The target is a DUF6593 domain-containing protein from Agaricomycetes.

Target sequence: MSSGNIVLRFQYPPSGSNSDIRTFRVYHVIGDSSDVAELYRFYHPLTGLSSGVTTFQRRNLTTNVWDSAGQIDWTSNSNATVTFGIDDVNIRDLRRAKKSSSKSRRFKAGGSEYKWKIAENNIDLFCVDSRGRTVATWAQSELTLCVVPSAEAILDHLVVTCLLHLWIRQLGRW

Starting binder sequence: NEVEEYLQLIRSRFEQATPEQREAMYKDYAKELKEIDGYSEETKKLWKEVYEEIKAGVEADKAAQ

Predicted starting complex, target first:
Amino acid sequence: MSSGNIVLRFQYPPSGSNSDIRTFRVYHVIGDSSDVAELYRFYHPLTGLSSGVTTFQRRNLTTNVWDSAGQIDWTSNSNATVTFGIDDVNIRDLRRAKKSSSKSRRFKAGGSEYKWKIAENNIDLFCVDSRGRTVATWAQSELTLCVVPSAEAILDHLVVTCLLHLWIRQLGRW
Amino acid sequence: NEVEEYLQLIRSRFEQATPEQREAMYKDYAKELKEIDGYSEETKKLWKEVYEEIKAGVEADKAAQ
Repeated sequence: MSSGNIVLRFQYPPSGSNSDIRTFRVYHVIGDSSDVAELYRFYHPLTGLSSGVTTFQRRNLTTNVWDSAGQIDWTSNSNATVTFGIDDVNIRDLRRAKKSSSKSRRFKAGGSEYKWKIAENNIDLFCVDSRGRTVATWAQSELTLCVVPSAEAILDHLVVTCLLHLWIRQLGRW
Repeated sequence: NEVEEYLQLIRSRFEQATPEQREAMYKDYAKELKEIDGYSEETKKLWKEVYEEIKAGVEADKAAQ
């Protein structure tokens, strides 16, 4: 009996590397913790503090070739334009709030709208679809993003928006 | 505290940077400091403390030239 979910473990560089959380690898956990396949690579150059271009690649699991999946072009520590393939979208449109007091962060992907929310433990995150069904969960203690199979088509958006929320939270914001 | 972890990373990067890199970091940090008005007073204090450290380091680099 399979779990059915896509389990993605984030791996950050060693603490002595001077990299921030915009540089990391994502592993797809296929079976037990040792049965993994590297699926994404995110790289942010150490050329400045706020500006720079985070590139991200996705591995084609059929050919084992790494494809350029997009980039995040930062103009400040909290402002950027994300490119998914050929489509550009500003970070403000990947983190929309209906009201200034709202803790939900909305984005569009695959023709639908999704919302990230802070879990009851105030640390973990979850993402719901337009009908309120959970499609992804982030477990901070395990550095793991778990995605339902029906949301595989928007996986790039889920990984990137998860990263963006974790980054902005690290800065002391939401 | 995630903010403290990030700011400690900035300190570490600054300590390992060349004088030219430190000057660039100083300019970037000053720009970032302009965007902290929405932070808590505690968080603002932490950001300002690191700013003074960076500024002092750059001034020391210039004095050594």

All structures and outcomes here are a model's predictions, plausible but never measured.

Candidate 1 takes the starting binder as the reference and swaps Leu9 to Asp and Asp28 to Ser. Leu9, in the first helix, rests on target Asn18 and Asp20, while Asp28, in the second, rests on target Leu49. Computed against the reference, the pair is strongly negative for binding and is discarded. The model cannot place this binder reliably, so there are no new contacts to inspect. One possible cause is repulsion between the new Asp9 and target Asp20.

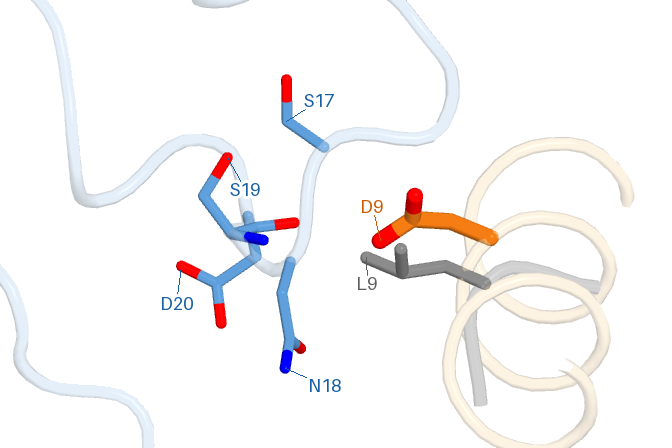
Leu9 to Asp near target Asn18 and Asp20, with the old side chain in gray, the new one in orange and target residues in blue. The close-ups each come from a single predicted structure, whose polar contacts are dashed; only those that persist from model to model count as bonds in the text.

Candidate 2 swaps Val3 to Ala and Ser12 to Asn. Val3 grazes target Gln170, Leu171 and Gly172, and Ser12 hydrogen-bonds to target Asn18. With these swaps, the binder is expected to bind less tightly, and the reference stays. No trustworthy pose emerges, though the longer Asn may fit poorly where Ser makes its bond.

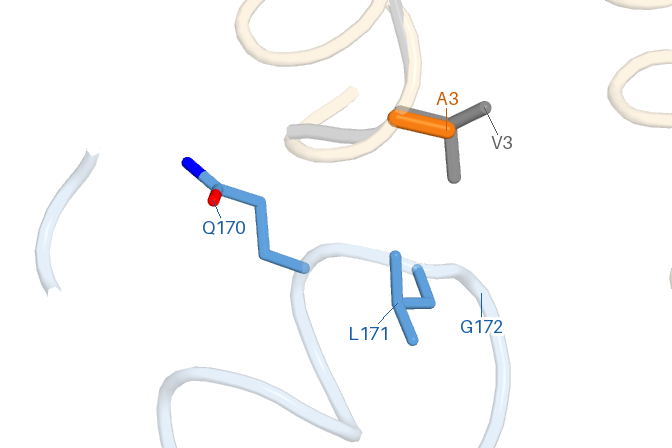
Val3 to Ala beside target Gln170, Leu171 and Gly172.

Candidate 3 swaps Tyr6 to Phe, Asp28 to Ser and Glu32 to Thr. Tyr6 lies against target Trp167, Gln170 and Leu171, Asp28 touches target Leu49, and Glu32 hydrogen-bonds to target Ser50 and Asn77. Predicted engagement with the target fades, so none is kept. The pose is uncertain, but losing a hydroxyl and both carboxylates may leave too little to pair with the target's polar groups.

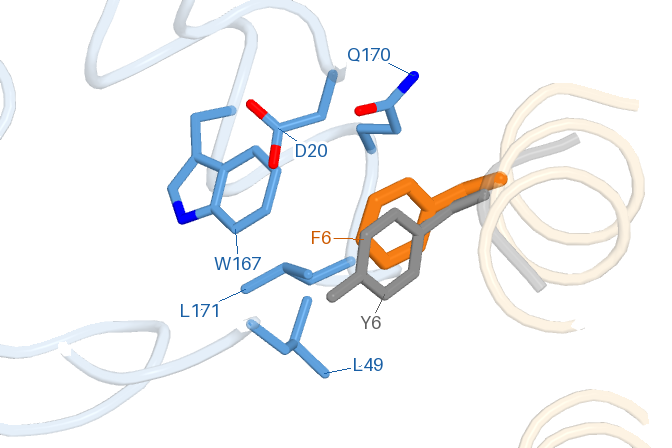
Tyr6 to Phe near target Trp167, Gln170 and Leu171.

Candidate 4 swaps Tyr6 to Ile, Gln16 to Tyr and Lys31 to Tyr. Tyr6 covers the target patch around Trp167, Gln16 hydrogen-bonds to target Asn18, and Lys31 has no lasting contact. Versus the reference, this is predicted to be a much weaker binder, and it is dropped. With no dependable pose we can only guess, but branched Ile is a poor substitute for a broad, flat ring.

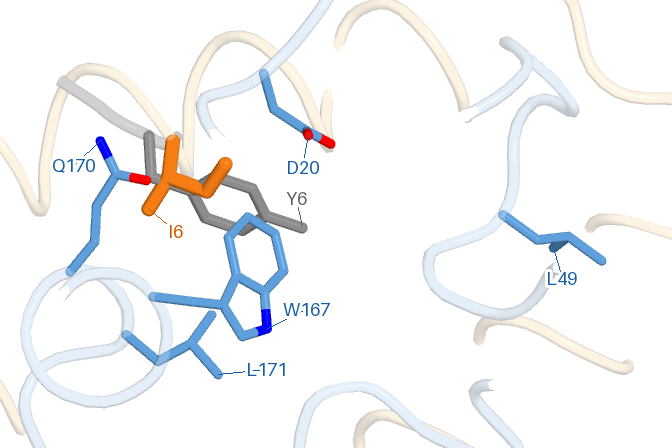
Tyr6 to Ile, with target Leu49, Trp167, Gln170 and Leu171.

Candidate 5 swaps Glu2 to Asp and Glu32 to Tyr. Glu2 forms a salt bridge with target Arg169 and leans on target Gln170, while Glu32 bonds to target Ser50 and Asn77. My read of the prediction is a loss in affinity, leaving the reference unchanged. The binder's placement is unresolved. Asp may be too short to reach target Arg169, or Tyr too bulky for its polar site.

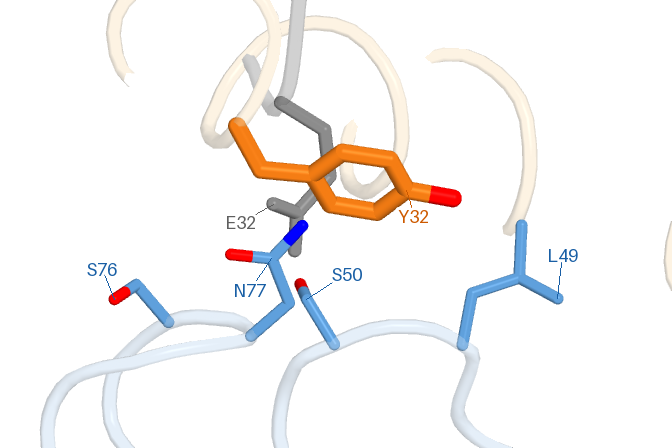
Glu32 to Tyr near target Ser50, Ser76 and Asn77.

Candidate 6 swaps Arg13 to Gln and Met25 to Phe. Arg13 lies along target Asn18, bonds to its backbone and pairs with target Asp20, whereas Met25 only brushes target Leu49. The computed effect is negative for binding, and both are rejected. No reliable pose is available, but Gln lacks Arg's reach and charge, which could account for the loss.

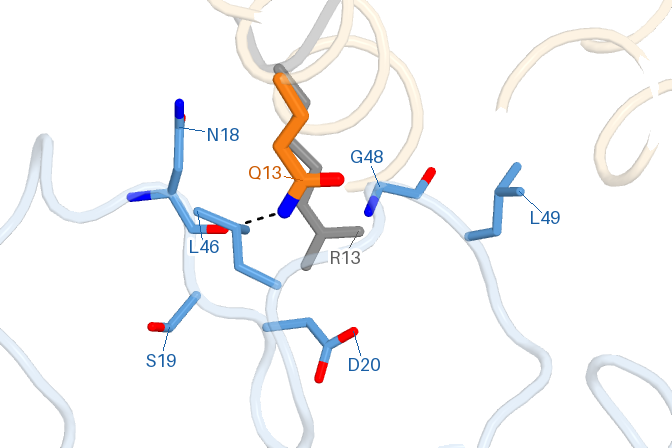
Arg13 to Gln among target Asn18, Asp20, Gly48 and Leu49.

Candidate 7 swaps Asp28 to Arg and Tyr39 to Asn. Asp28 sits on target Leu49. Tyr39, in a binder loop, bonds to the backbone of target Leu171 and lies against target Arg173. With this pair, the binder is expected to bind far less tightly, so the reference holds. The model settles on no pose. Asn probably cannot span the distance Tyr does, and a long positive side chain may not suit position 28.

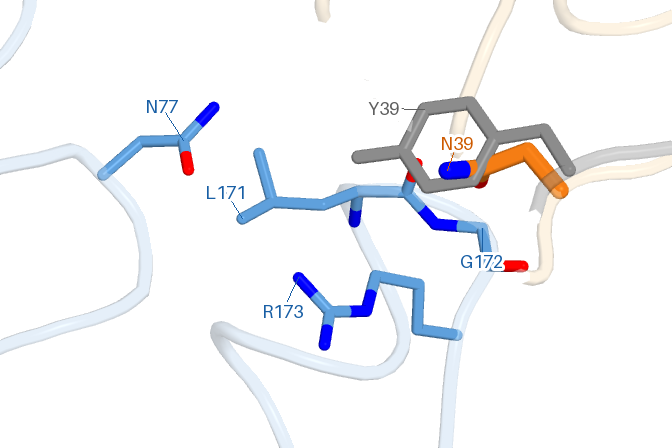
Tyr39 to Asn near target Leu171 and Arg173, with the variant laid onto the earlier design's pose.

Candidate 8 swaps Tyr6 to Glu, Arg13 to Asn and Tyr29 to Phe. Tyr6 contacts the target's Trp167 patch, Arg13 holds target Asn18 and Asp20, and Tyr29 touches target Leu49. Engagement is predicted to fade sharply, and nothing carries forward. There is no credible pose to read, though burying a charge against target Trp167 and Leu171 would likely be costly.

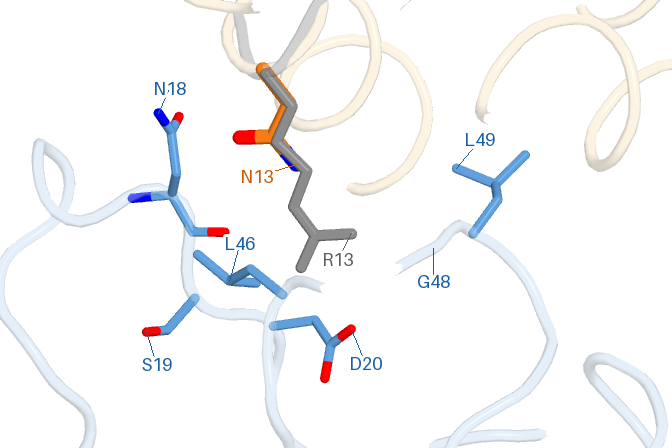
Arg13 to Asn near target Asn18 and Asp20, with the variant laid onto the earlier design's pose.

Candidate 9 swaps Leu9 to Ala, Asp28 to Glu and Glu35 to Met. Leu9 rests on target Asn18 and Asp20, Asp28 on target Leu49, and Glu35 skims target Ser78. The variant is predicted to bind about as well as the reference, which stays. Glu28 hydrogen-bonds to the target backbone from Leu49 to Ser51 and to the Ser51 side chain. Ala9 and Met35 make only glancing contact, and Ser12 loses its bond to target Asn18. Gains on one target loop may offset losses on the other.

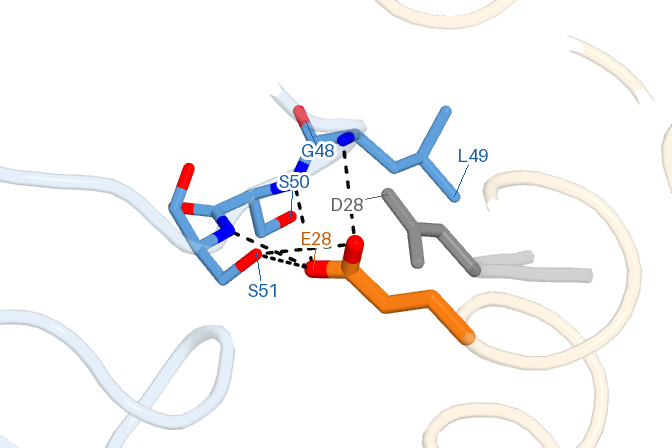
Asp28 to Glu beside target Gly48, Leu49, Ser50 and Ser51.

Candidate 10 swaps Glu5 to Asn, Lys31 to Arg and Glu32 to His. Of these, only Glu32 has steady contacts, with target Ser50 and Asn77. I read the prediction as a gain in affinity, and this becomes the reference. His32 rests on target Asn77 without Glu's hydrogen bonds, while Asn5 and Arg31 find no steady partner. Elsewhere, Asp28 gains bonds to target Ser50 and Met25 meets target Gly48, although Ile10 and Tyr29 leave target Leu49. A reseating on this loop may help, but no single swap can be credited.

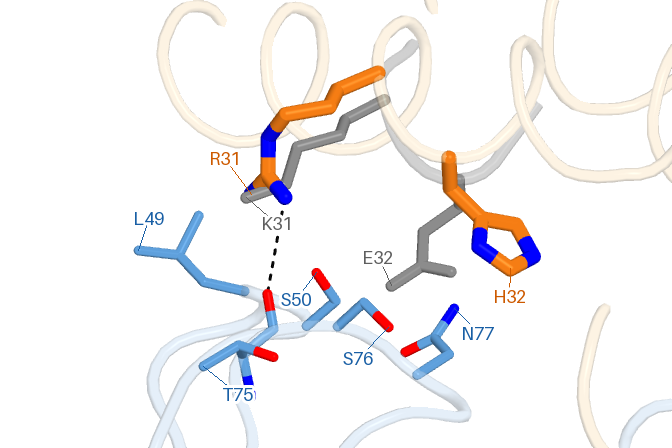
Glu32 to His and Lys31 to Arg near target Ser50, Thr75, Ser76 and Asn77.

Candidate 11 swaps Ile10 to Val, His32 to Asp and Lys62 to Arg. His32 rests on target Asn77, while Ile10 and the third helix's Lys62 have no stable contact. Computed against the reference, the set is positive for binding, and all three are adopted. Asp32 bonds to target Ser50 and the backbone of target Asn77, Val10 and Met25 settle on target Leu49, and Arg62 stays uninvolved. Arg13 shifts its backbone bond from target Asn18 to Gly48. A short carboxylate linking two target loops, plus better cover for that leucine, plausibly explains the gain.

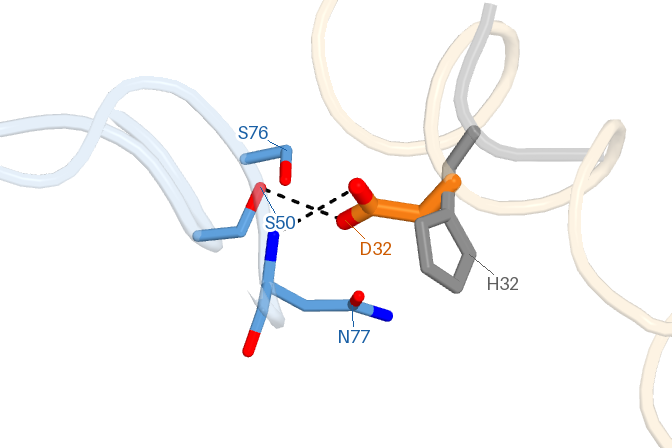
His32 to Asp with target Ser50, Ser76 and Asn77.

Candidate 12 swaps Glu2 to Asp, Asp28 to Ile and Tyr39 to Leu. Glu2 pairs with target Arg169, Asp28 now bonds along target Leu49 to Ser51, and Tyr39 bonds to target Leu171 and Arg173. With these swaps, the binder is expected to bind far less tightly, and they are set aside. Asp2 touches target Gln170 but loses the salt bridge. Ile28 merely leans on target Ser51, and Leu39 on target Gly172 and Arg173. Each position keeps contact but loses its polar bonds, the likely cost.

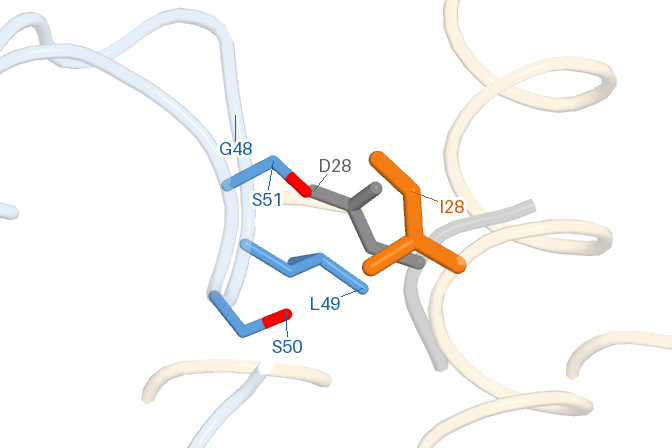
Asp28 to Ile beside target Leu49, Ser50 and Ser51.

Candidate 13 swaps Val3 to Phe, Tyr6 to Glu and Arg13 to Tyr. Val3 borders the target's Trp167 patch, Tyr6 covers it, and Arg13 contacts target Asn18, Asp20 and Gly48. Modelled engagement fades steeply, so the reference stands. Phe3 takes over the patch, Glu6 lands near target Asp20 and Ile21, and Tyr13 lies on target Leu46 and Gly48. Glu2 loses target Arg169. The first helix appears displaced, and the like charges of Glu6 and target Asp20 probably add a penalty.

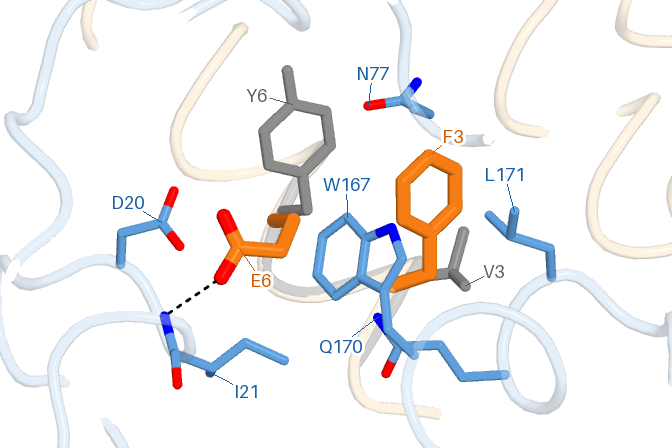
Tyr6 to Glu and Val3 to Phe near target Asp20, Ile21 and Trp167, with the old binder laid onto the new pose.

Candidate 14 swaps Glu2 to Gln, Tyr6 to Leu and Asp32 to Ser. Glu2 pairs with target Arg169, Tyr6 covers the Trp167 patch, and Asp32 links target Ser50 and Asn77. Versus the reference, this is predicted to be the weaker binder, and it is not kept. Leu6 still covers the patch and Ser32 still bonds to both partners, but neutral Gln2 cannot form the salt bridge. That loss may matter, as may Met25 and Asp28 no longer resting on target Leu49.

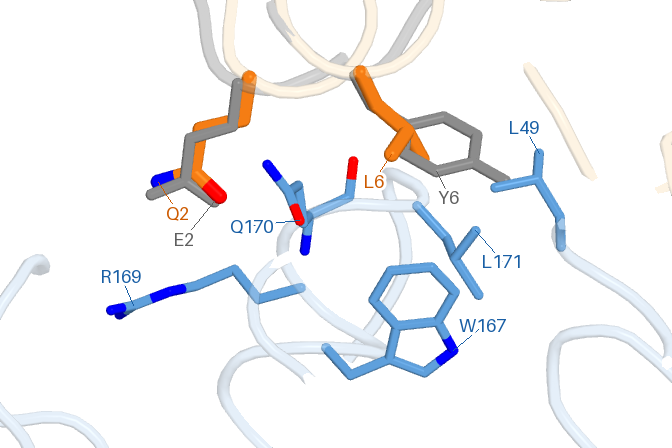
Tyr6 to Leu and Glu2 to Gln near target Trp167, Arg169, Gln170 and Leu171.

Candidate 15 swaps Leu33 to Ile and Trp47 to Tyr. Leu33 has no steady target contact, and Trp47, in the third helix, just grazes target Asn77. My read is a predicted gain in affinity, and both enter the reference. Tyr47 hydrogen-bonds to the backbone of target Leu171, while Ile33 remains off the interface. The new bond, presumably through the hydroxyl, is the simplest explanation, though Ile33 could help the binder's own packing.

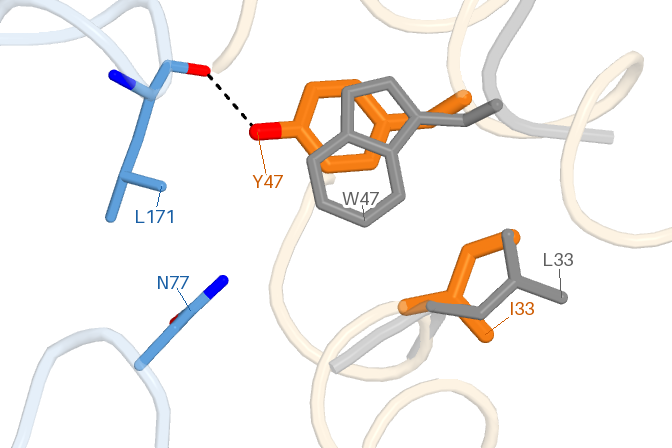
Trp47 to Tyr and Leu33 to Ile, with target Asn77 and Leu171.

Candidate 16 swaps Tyr6 to Leu, Ser12 to Ala and Asp28 to Asn. Tyr6 covers the target's Trp167 patch, Ser12 bonds to target Asn18, and Asp28 grips target Leu49 to Ser51. The computed outcome is strongly negative for binding, and the reference is retained. No convincing pose results. Ala cannot make Ser's bond, and Asn trades one of Asp's accepting oxygens for a donor, which may suit the loop's backbone NH groups poorly.

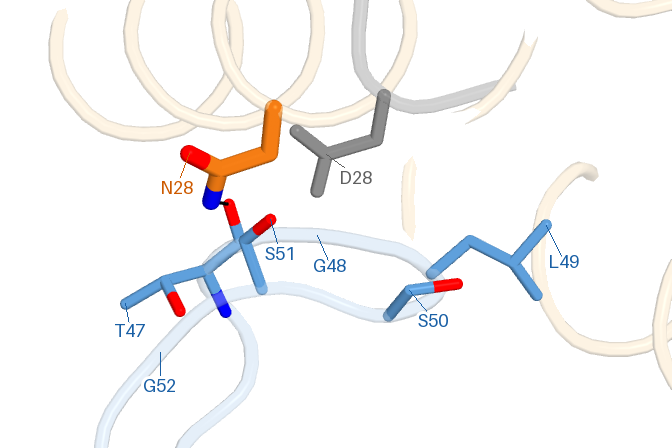
Asp28 to Asn along the target loop from Thr47 to Gly52.

Candidate 17 swaps Arg13 to His, Gln16 to Arg and Asp28 to Met. Arg13 spans target Asn18 and Gly48, Gln16 bonds to target Asn18, and Asp28 bonds along target Leu49 to Ser51. With these, the binder is expected to bind much less tightly, so all are dropped. His13 turns to target Leu46 and Leu49, Arg16 hardly reaches target Asn18, and Met28 only rests on target Ser50. Met25 and Tyr29 also leave target Leu49. The hold on both loops seems to loosen together.

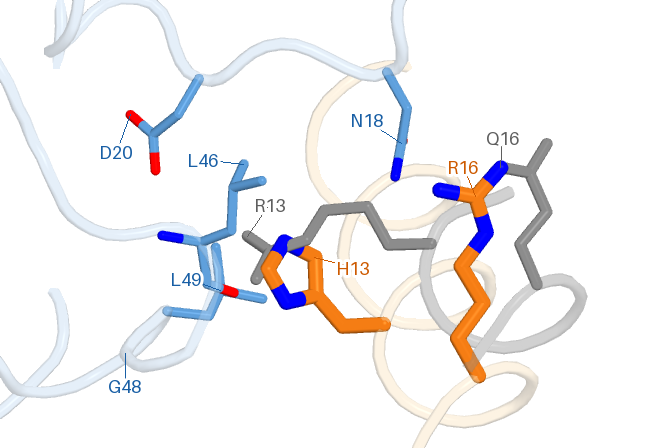
Arg13 to His and Gln16 to Arg near target Asn18, Leu46, Gly48 and Leu49.

Candidate 18 swaps Val3 to Ile and Asp32 to Leu. Val3 skims target Gln170 to Gly172, and Asp32 bonds to target Ser50 and Asn77. Predicted engagement falls away sharply, and the reference is unchanged. The pose is too uncertain to read, but a purely hydrophobic side chain probably sits badly between these polar partners.

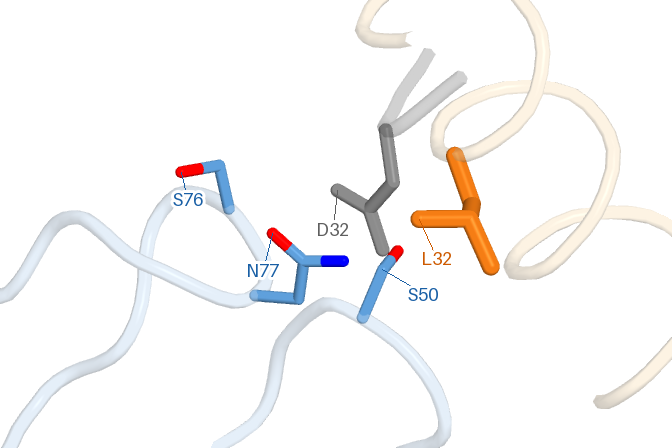
Asp32 to Leu near target Ser50, Ser76 and Asn77.

Candidate 19 swaps Arg13 to Gly, Tyr39 to Gly and Tyr47 to His. Arg13 spans target Asn18 and Gly48, Tyr39 lies on target Leu171 and Arg173, and Tyr47 bonds to the target Leu171 backbone. Versus the reference, this is predicted to be the weaker binder, and it is rejected. His47 preserves the backbone bond, but the glycines scarcely touch the target, and Val10 and Tyr29 lose target Leu49. Removing two large interface side chains is the likelier cause.

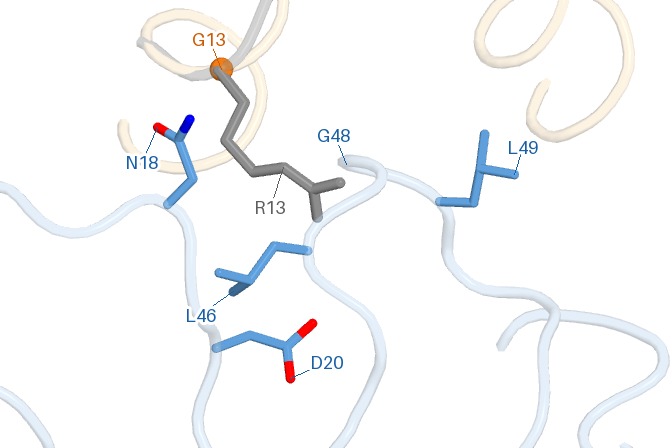
Arg13 to Gly among target Asn18, Asp20, Gly48 and Leu49.

The best design overall is candidate 15, predicted to bind far better than the start and with a confidently modelled interface. It carries Glu5 to Asn, Ile10 to Val, Lys31 to Arg, Glu32 to Asp, Leu33 to Ile, Trp47 to Tyr and Lys62 to Arg.

Final binder sequence: NEVENYLQLVRSRFEQATPEQREAMYKDYARDIKEIDGYSEETKKLYKEVYEEIKAGVEADRAAQ

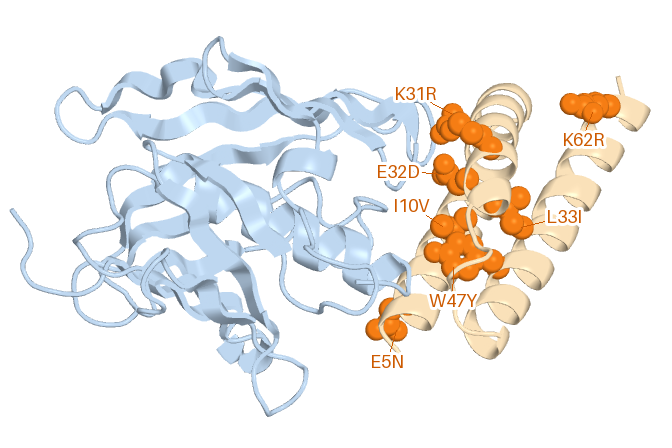
The final complex, with the target in pale blue, the binder in pale orange and side chains that differ from the start as orange spheres.

What the predictions favor for this target is a binder that covers its exposed hydrophobic residues and hydrogen-bonds to its loops. Since every candidate combines swaps, the preference at each position is an inference.

Around target Trp167 to Arg173, they favor Tyr6 as an aromatic cover, Glu2 with the length and charge to reach target Arg169, and Tyr39 against target Arg173. Position 47 suits a donor such as Tyr for the target Leu171 backbone. On the target's Asn18 loop, they favor polar Ser12 and Gln16, a nonpolar residue at position 9, and the long Arg13 reaching across to target Gly48.

Target Leu49 is best surrounded by hydrophobic side chains, here Val10, Met25 and Tyr29. Beside it, position 28 suits a carboxylate, Asp or perhaps Glu, for the target backbone through Ser51. Asp32 links target Ser50 to Asn77, and in the final model Arg31 adds bonds to target Ser50 and the Thr75 backbone.

The predictions argue against acidic residues at binder positions 6 and 9 near target Asp20, hydrophobic replacements for Asp28 or Asp32, resizing Val3, and shortening Glu2, Arg13 or Tyr39.